Biochemist: The target is a DUF4156 domain-containing protein from Weeksellaceae, and the binder is a nanobody. Both chains are numbered sequentially.
Target: MRYILPFTVLFLASCESSNDKCDCTQQRWERTAEYQGTSQTIVAATPWSGMGTEEPIGSNDCSLDGSLASAGVQTSTVLPNGNTRKEEYEYRITCY
Starting binder: QVQLVESGGGLVQAEGSLRLSCLVSGDTSSFRGMGWYRQAPGKQREFVARIRNGGRTDYADSVRGRFTISKDNSKKTLYLQMGSLQPEDTAVYYCRLWGSGDYWGQGTQVTVSS

Computed backbone of the complex, before any changes:
């Protein structure tokens, strides 16, 4: 003989409004950096500059804010003194 | 439908200060943030500062510590307080609004003499 216990669970899902969706963009940032020889030691660098306009990305994930979409070196030049000058870039994500 | 009008530009000596204003008119209910860009002759337009809804601010490295962005919602006005100005800050400064559309002002000239 099996007992079936009636169980009534009343879920009042009074969902408090979640935060609004974020509109995330990316923007190219650039600098010029000089490295000692071929090492990773920076001898001099310009400030990073945000170039052009922000472009929408296909994500509304607010946790992406402040992260990089991509980064790299546009050009790399060996200078007469043996140091290396790099034109560097980052695509930085901002979420609104 | 939304209009942005910059003012407060002018000629100032190096190390001087200037305050830019951006008057926003129209329906702003959908915007997420406001900010400033600048463009010097022969250069690409570059980011200067922004203030997001909720008050978070971001600055370009070259202006951090010298410029302060703020807004007055009752006056629908965005401000850029510029201090310790240098000749490299010479540019046309544009107000921008991020939201469901992309809006720009016509720009205001800032000229910093050495």
């Amino acid at each position: 003989m099996r007992y079936i216990l009636p169980f009534t669970v009343l879920f009042l899902a009074s969902c408090e409004s979640s935060n609004d969706k974020c509109d995330c963009t990316q923007q190219r940032w650039e600098r010029t950096a000089e490295y000692q020889g071929t090492s990773q030691t920076i001898v001099a660098a310009t400030p990073w500059s945000g170039m052009g306009t922000e472009e929408p990305i296909g994500s509304n994930d607010c946790s992406l804010d402040g992260s990089l979409a991509s980064a790299g070196v546009q050009t790399s030049t060996v200078l007469p003194n043996g140091n290396t000058r790099k034109e560097e870039y980052e695509y930085r994500i901002t979420c609104y | 439908q939304v209009q942005l009008v910059e003012s407060g530009g002018g000629l100032v000596q190096a190390e001087g200060s200037l305050r830019l204003s951006c008057l926003v008119s129209g329906d702003t209910s959908s915007f997420r943030g406001m900010g400033w860009y600048r463009q010097a002759p022969g250069k690409q337009r570059e980011f200067v500062a922004r203030i997001r809804n909720g008050g978070r601010t971001d600055y370009a490295d070259s202006v951090r510590g010298r410029f302060t962005i703020s807004k007055d919602n009752s006056k629908k006005t965005l401000y850029l307080q510029m201090g310790s100005l240098q000749p490299e800050d010479t540019a046309v400064y544009y107000c921008r609004l991020w939201g469901s559309g992309d809006y720009w002002g016509q720009g205001t000239q800032v000229t910093v003499s050495s």
All the changes in binding discussed here are predictions, not measurements. The first step makes two edits, Gly33 to Ser in CDR1 and Arg52 to Ile in CDR2. What do the old residues do, and what follows?

Structural biologist: Gly33 only grazes the target's Tyr96. Arg52 does more: it forms a salt bridge with the target's Asp65, hydrogen-bonds to the backbone of Cys95 and lies against Tyr96. With both edits, the design ranks far lower than the starting template, which stays. The model finds no reliable placement for the new side chains. Isoleucine has no charge to offer Asp65, a likely part of the problem, though the serine came along with it.

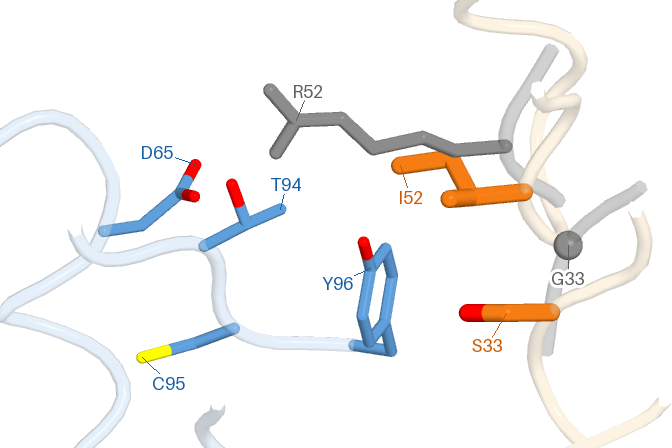
Gly33 to Ser and Arg52 to Ile, with the old side chains in gray, the new ones in orange and the target's Asp65, Thr94, Cys95 and Tyr96 in blue. These views use one predicted model apiece and draw its polar contacts as dashes; the text follows the consensus of the predictions, so the two can differ.

Biochemist: Next, on the same template, Arg32 to Glu in CDR1 and Tyr59 to Asp in CDR2.

Structural biologist: Arg32 pairs with the target's Asp23, packs against Asp23 and Tyr96, and hydrogen-bonds to the backbone of Lys21. Tyr59 has only a slight touch on Trp29. The double edit is strongly disfavored by the calculation, so the template is unchanged. No dependable contacts can be read for either new residue. Glutamate would put a negative charge near Asp23, where repulsion is the probable cost; the share due to Asp59 is unknown.

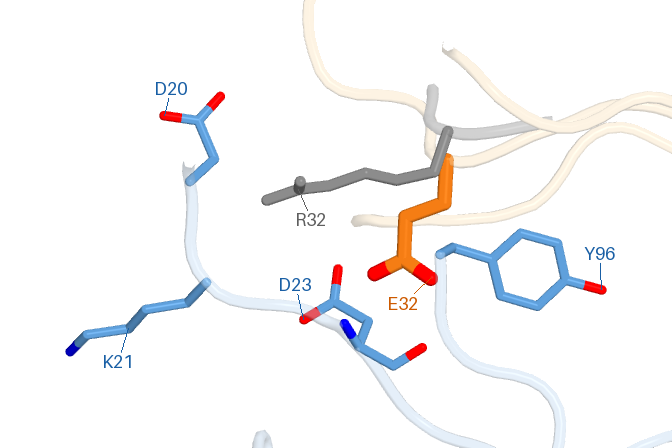
Arg32 to Glu laid onto the earlier design's pose, with the target's Asp20, Lys21, Asp23 and Tyr96.

Biochemist: The third step returns to Arg52, now to Tyr, and adds Arg56 to Tyr, also in CDR2.

Structural biologist: In the template, both arginines form salt bridges with the target's Asp65, and Arg52 also has its Cys95 and Tyr96 contacts. The tyrosine pair is expected to be a much weaker binder, and the template holds. The modelled interface is too uncertain to show what the tyrosines touch. Tyrosine can pack and hydrogen-bond, but it is neutral, so Asp65 probably loses both of its charged partners.

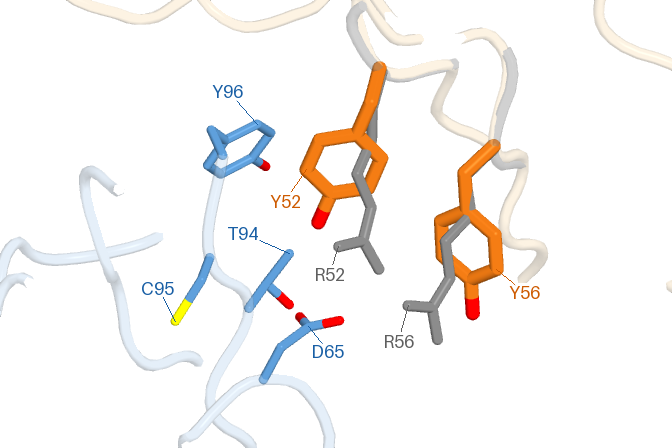
Arg52 to Tyr and Arg56 to Tyr laid onto the earlier design's pose, with the target's Asp65, Thr94, Cys95 and Tyr96.

Biochemist: What about Arg50 to Tyr together with Arg52 to His, both in CDR2?

Structural biologist: Arg50 forms a salt bridge with the target's Glu54, and it hydrogen-bonds to and packs on Thr94 and Tyr96. Arg52 keeps the role already described. This pair is predicted to bind far worse, and neither edit is kept. Again the new residues have no trustworthy position. Tyrosine is neutral and histidine is usually only partly charged, so weaker pairing with Glu54 and Asp65 is a reasonable inference.

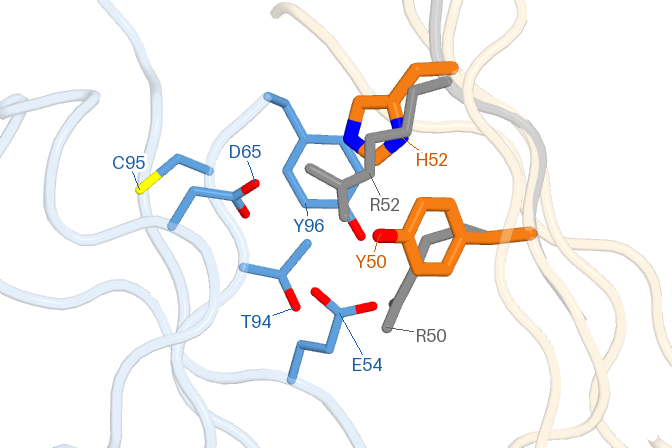
Arg50 to Tyr and Arg52 to His laid onto the earlier design's pose, with the target's Glu54, Asp65, Thr94, Cys95 and Tyr96.

Biochemist: The fifth step combines two edits already seen with other partners, Arg32 to Glu and Arg52 to Tyr.

Structural biologist: The old residues are the arginine facing Asp23 and the one facing Asp65. Replacing both ranks far lower, and the template remains as it was. The prediction doesn't settle on a binding arrangement. One edit reverses a charge and the other removes one, both beside acidic target residues, which fits the large drop without dividing the blame.

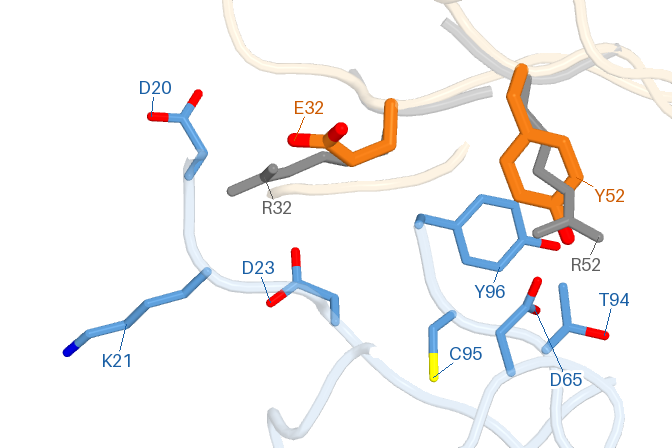
Arg32 to Glu and Arg52 to Tyr laid onto the earlier design's pose, with the target's Asp20, Lys21, Asp23, Asp65, Thr94, Cys95 and Tyr96.

Biochemist: Now Arg32 to Leu, with Arg56 to Pro.

Structural biologist: Arg32 is the partner of Asp23 and also rests on Tyr96; Arg56 pairs with Asp65. The calculation disfavors this combination too, plainly but by less than the steps before it, and the template stands. No firm contacts emerge for leucine or proline. Leucine could still offer a nonpolar surface to Tyr96, but both edits give up a positive charge near an aspartate, and that may be the main loss.

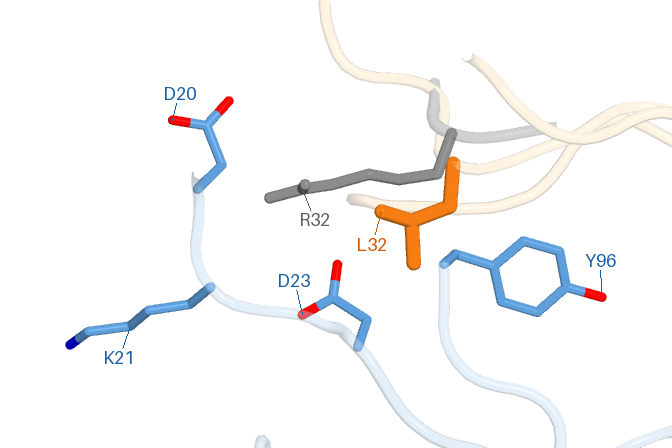
Arg32 to Leu laid onto the earlier design's pose, with the target's Asp20, Lys21, Asp23 and Tyr96.

Biochemist: Step seven is Arg50 to Phe and Tyr59 to Asp.

Structural biologist: Arg50 is bound to Glu54, Thr94 and Tyr96, while Tyr59 just brushes Trp29. The edited design is expected to be a far weaker binder, and it is dropped. Where the new side chains would sit can't be said with confidence. Phenylalanine could stack on an aromatic residue such as Tyr96, but it can't answer the charge of Glu54. Asp59 may contribute as well.

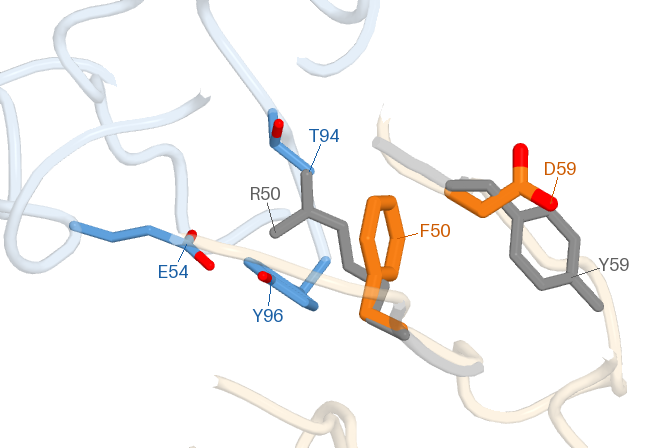
Arg50 to Phe and Tyr59 to Asp laid onto the earlier design's pose, with the target's Glu54, Thr94 and Tyr96.

Biochemist: Then Arg32 to Lys in CDR1, with Trp98 to Leu in CDR3.

Structural biologist: Arg32 has its Asp23, Lys21 and Tyr96 contacts, and Trp98 packs on Tyr96 and hydrogen-bonds to it. This design ranks higher, by a clear margin, so Lys32 and Leu98 both enter the template. In the new model each packs on Tyr96, while the tryptophan's hydrogen bond is gone. Lysine does preserve the positive charge near Asp23, but the listed contacts are no richer than before and don't explain the gain.

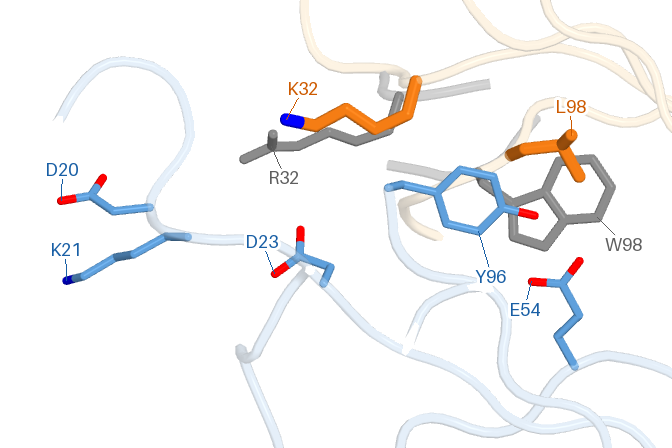
Arg32 to Lys and Trp98 to Leu, with the target's Asp20, Lys21, Asp23, Glu54 and Tyr96.

Biochemist: From that new template, Arg56 to Glu and Leu98 to Phe.

Structural biologist: Arg56 forms its salt bridge with Asp65, and Leu98 packs on Tyr96. The pair is predicted to bind much worse, so Arg56 and Leu98 stay. The model gives no credible view of the replacements. Glutamate facing Asp65 sets like charges against each other, the likeliest trouble, though the bulkier phenylalanine can't be cleared.

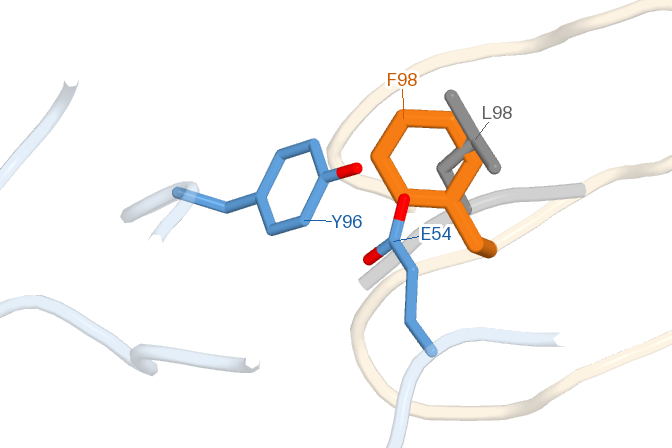
Leu98 to Phe laid onto the earlier design's pose, with the target's Glu54 and Tyr96.

Biochemist: The tenth step is Arg50 to Gln and Arg52 to Ser.

Structural biologist: In this template Arg50 pairs with Glu54 and contacts Thr94, and Arg52 still holds Asp65, the Cys95 backbone and Tyr96. With both replaced, the calculation turns sharply against the design, and the template is retained. No stable set of new contacts can be described. Glutamine and serine are polar but uncharged, which suggests that hydrogen-bonding ability alone doesn't make up for two lost charges.

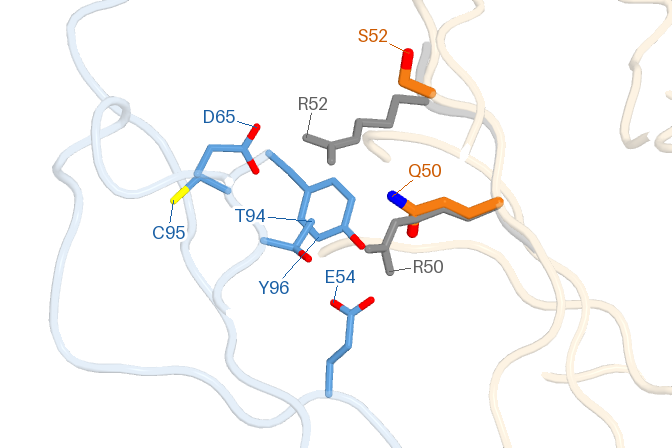
Arg50 to Gln and Arg52 to Ser laid onto the earlier design's pose, with the target's Glu54, Asp65, Thr94, Cys95 and Tyr96.

Biochemist: Arg50 again, this time to His, along with Arg96 to Asn in CDR3.

Structural biologist: Arg50 has the contacts just given, and Arg96 makes only light contact with Thr53 and Glu54. The result ranks far lower and isn't carried forward. Neither new side chain is placed convincingly. Histidine carries at most part of arginine's charge and asparagine none, so Glu54 probably sees less positive charge.

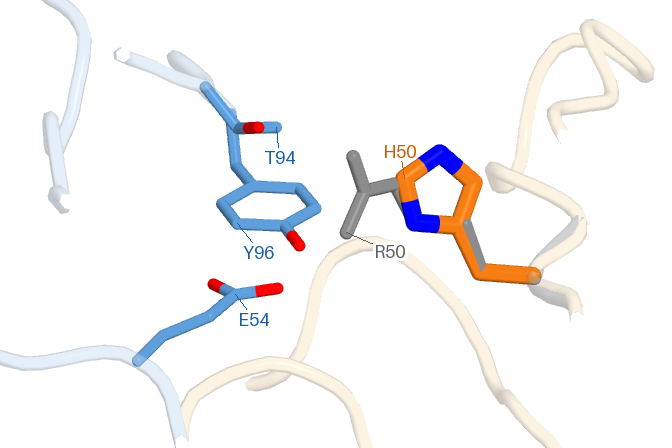
Arg50 to His laid onto the earlier design's pose, with the target's Glu54, Thr94 and Tyr96.

Biochemist: And Arg52 to Ser with Arg96 to Ile?

Structural biologist: Arg52 is the salt-bridge partner of Asp65, and Arg96 has its faint contact with Thr53 and Glu54. This version is expected to be a far poorer binder, leaving the template in place. Its interface can't be modelled with any certainty. Serine is short and neutral, so it can't replace arginine's pairing with Asp65; what isoleucine adds to the loss isn't separable.

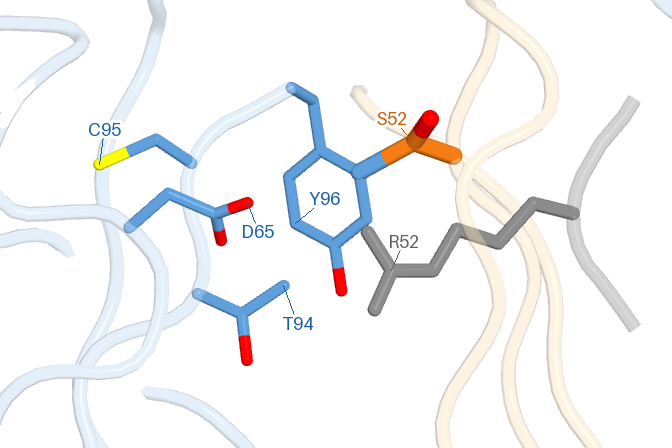
Arg52 to Ser, with the target's Asp65, Thr94, Cys95 and Tyr96.

Biochemist: Step thirteen is Gly33 to Ala in CDR1 and Gly99 to Ser in CDR3.

Structural biologist: Gly33 has no lasting contact in this template, and Gly99 lightly touches Asp23 and Tyr96. The pair is strongly favored by the calculation, a large gain, and Ala33 and Ser99 join the template. Ala33 now packs on Tyr96, while Ser99 has no lasting contact. Elsewhere Arg96 gains a salt bridge with Glu54, and Arg50 loses its contacts with Thr94. Alanine's small nonpolar side chain plausibly suits the tyrosine ring, but the two edits were never tested apart.

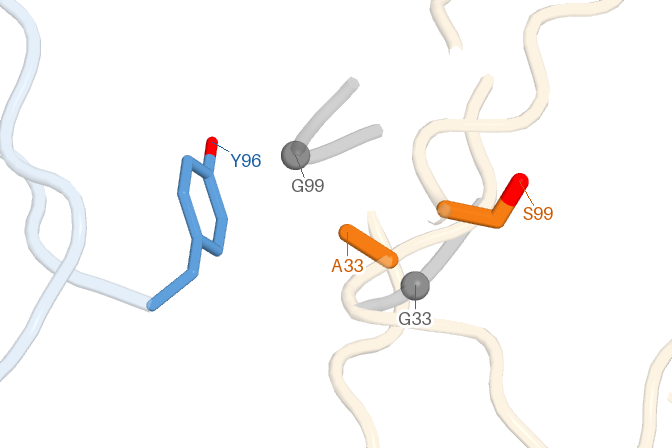
Gly33 to Ala and Gly99 to Ser, with the target's Tyr96.

Biochemist: On this template, Lys32 to Ala and Leu98 to Ile.

Structural biologist: Lys32 now forms a salt bridge with Asp23 and packs on Tyr96, which Leu98 also covers. The edited design is predicted to bind far worse, so both residues are kept. The new contacts can't be resolved. Alanine removes the charge facing Asp23, a likely cause. Isoleucine is as nonpolar as leucine but differently shaped, and its effect is unclear.

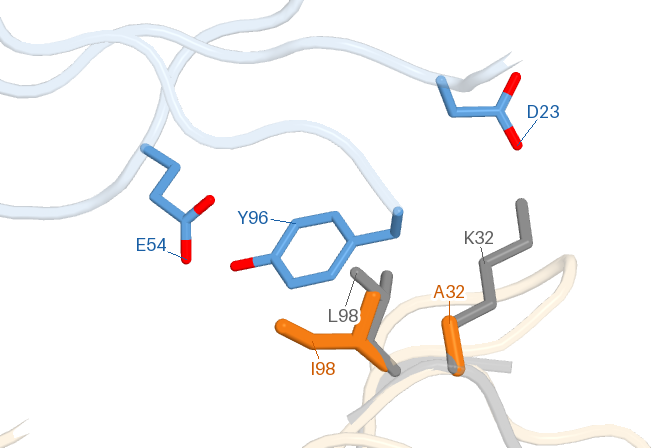
Lys32 to Ala and Leu98 to Ile laid onto the earlier design's pose, with the target's Asp23, Glu54 and Tyr96.

Biochemist: Next come Arg50 to Ile and Leu98 to Phe.

Structural biologist: Arg50 pairs with Glu54 and both packs on and hydrogen-bonds to Tyr96; Leu98 packs on the same tyrosine. The change ranks far lower, and the template survives intact. Nothing definite can be said about where the new residues go. Isoleucine can neither pair with Glu54 nor hydrogen-bond through its side chain, which probably hurts, whatever phenylalanine does.

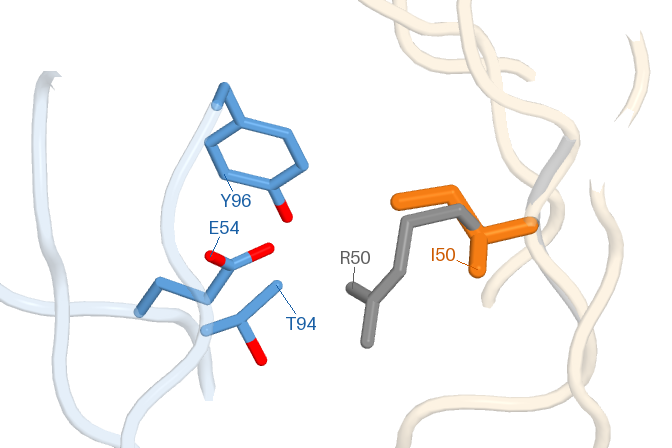
Arg50 to Ile laid onto the earlier design's pose, with the target's Glu54, Thr94 and Tyr96.

Biochemist: The last step is Arg50 to Ser and Arg96 to Tyr.

Structural biologist: Both arginines form salt bridges with Glu54 here, and Arg50 also engages Tyr96. Replacing them is heavily disfavored by the calculation, so neither edit is accepted. The prediction offers no believable new interface. Both replacements are neutral, so Glu54 likely loses both charged partners at once.

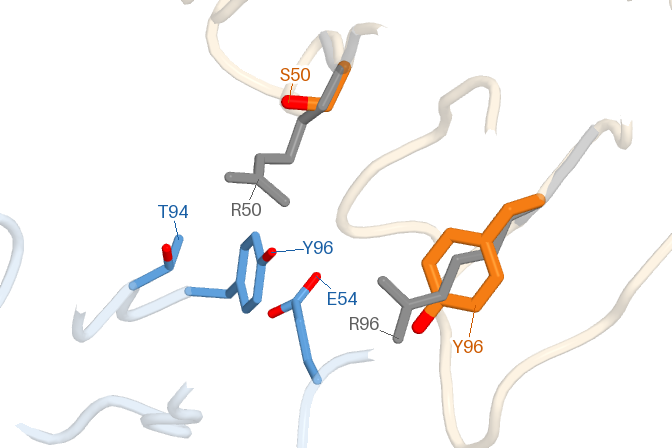
Arg50 to Ser and Arg96 to Tyr laid onto the earlier design's pose, with the target's Glu54, Thr94 and Tyr96.

Biochemist: Which design finishes best, then?

Structural biologist: The template from step thirteen, carrying Lys32, Ala33, Leu98 and Ser99. It is predicted to bind far better than the starting design, with moderate confidence in the modelled interface.
Final binder: QVQLVESGGGLVQAEGSLRLSCLVSGDTSSFKAMGWYRQAPGKQREFVARIRNGGRTDYADSVRGRFTISKDNSKKTLYLQMGSLQPEDTAVYYCRLLSSGDYWGQGTQVTVSS

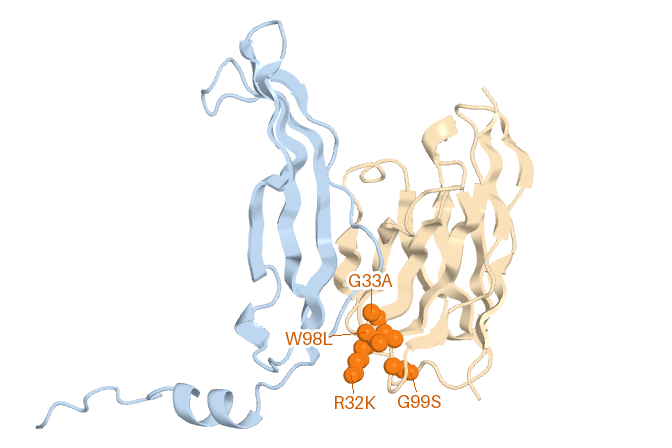
The whole final complex, with the target in pale blue, the binder in pale orange and the side chains that differ from the start as orange spheres.

Biochemist: So what does this target want from a binder?

Structural biologist: The predictions favor positive charge set against its acidic residues. Arg50 and Arg96 face Glu54, Arg52 and Arg56 face Asp65, and Lys32 faces Asp23. At positions 50, 52, 56 and 96, every replacement tried fell, whether aromatic, nonpolar, polar or, at 56, acidic. Those edits always came in pairs, so the cost of each one alone is uncertain, but keeping arginine there is the safer choice. At position 32, lysine was accepted in place of arginine, while glutamate, leucine and alanine all appeared in designs that fell.

Biochemist: And around Tyr96?

Structural biologist: It favors compact nonpolar neighbors, Ala33 and Leu98, beside the arginines and lysine. Serine at 33, and phenylalanine or isoleucine at 98, appeared only in losing pairs, so caution is fair but proof is lacking. The framework also contributes: Phe47 packs on Trp29 and Gly50, Arg45 makes a backbone-to-backbone hydrogen bond with Gly52, Asp61 hydrogen-bonds to the backbone of Trp48, and Trp104 packs on Thr53. None of these was varied, so keeping them is prudent rather than tested. Above all, avoid acidic side chains facing Asp23 or Asp65, and avoid giving up the arginines for neutral residues, even ones that could pack or hydrogen-bond well.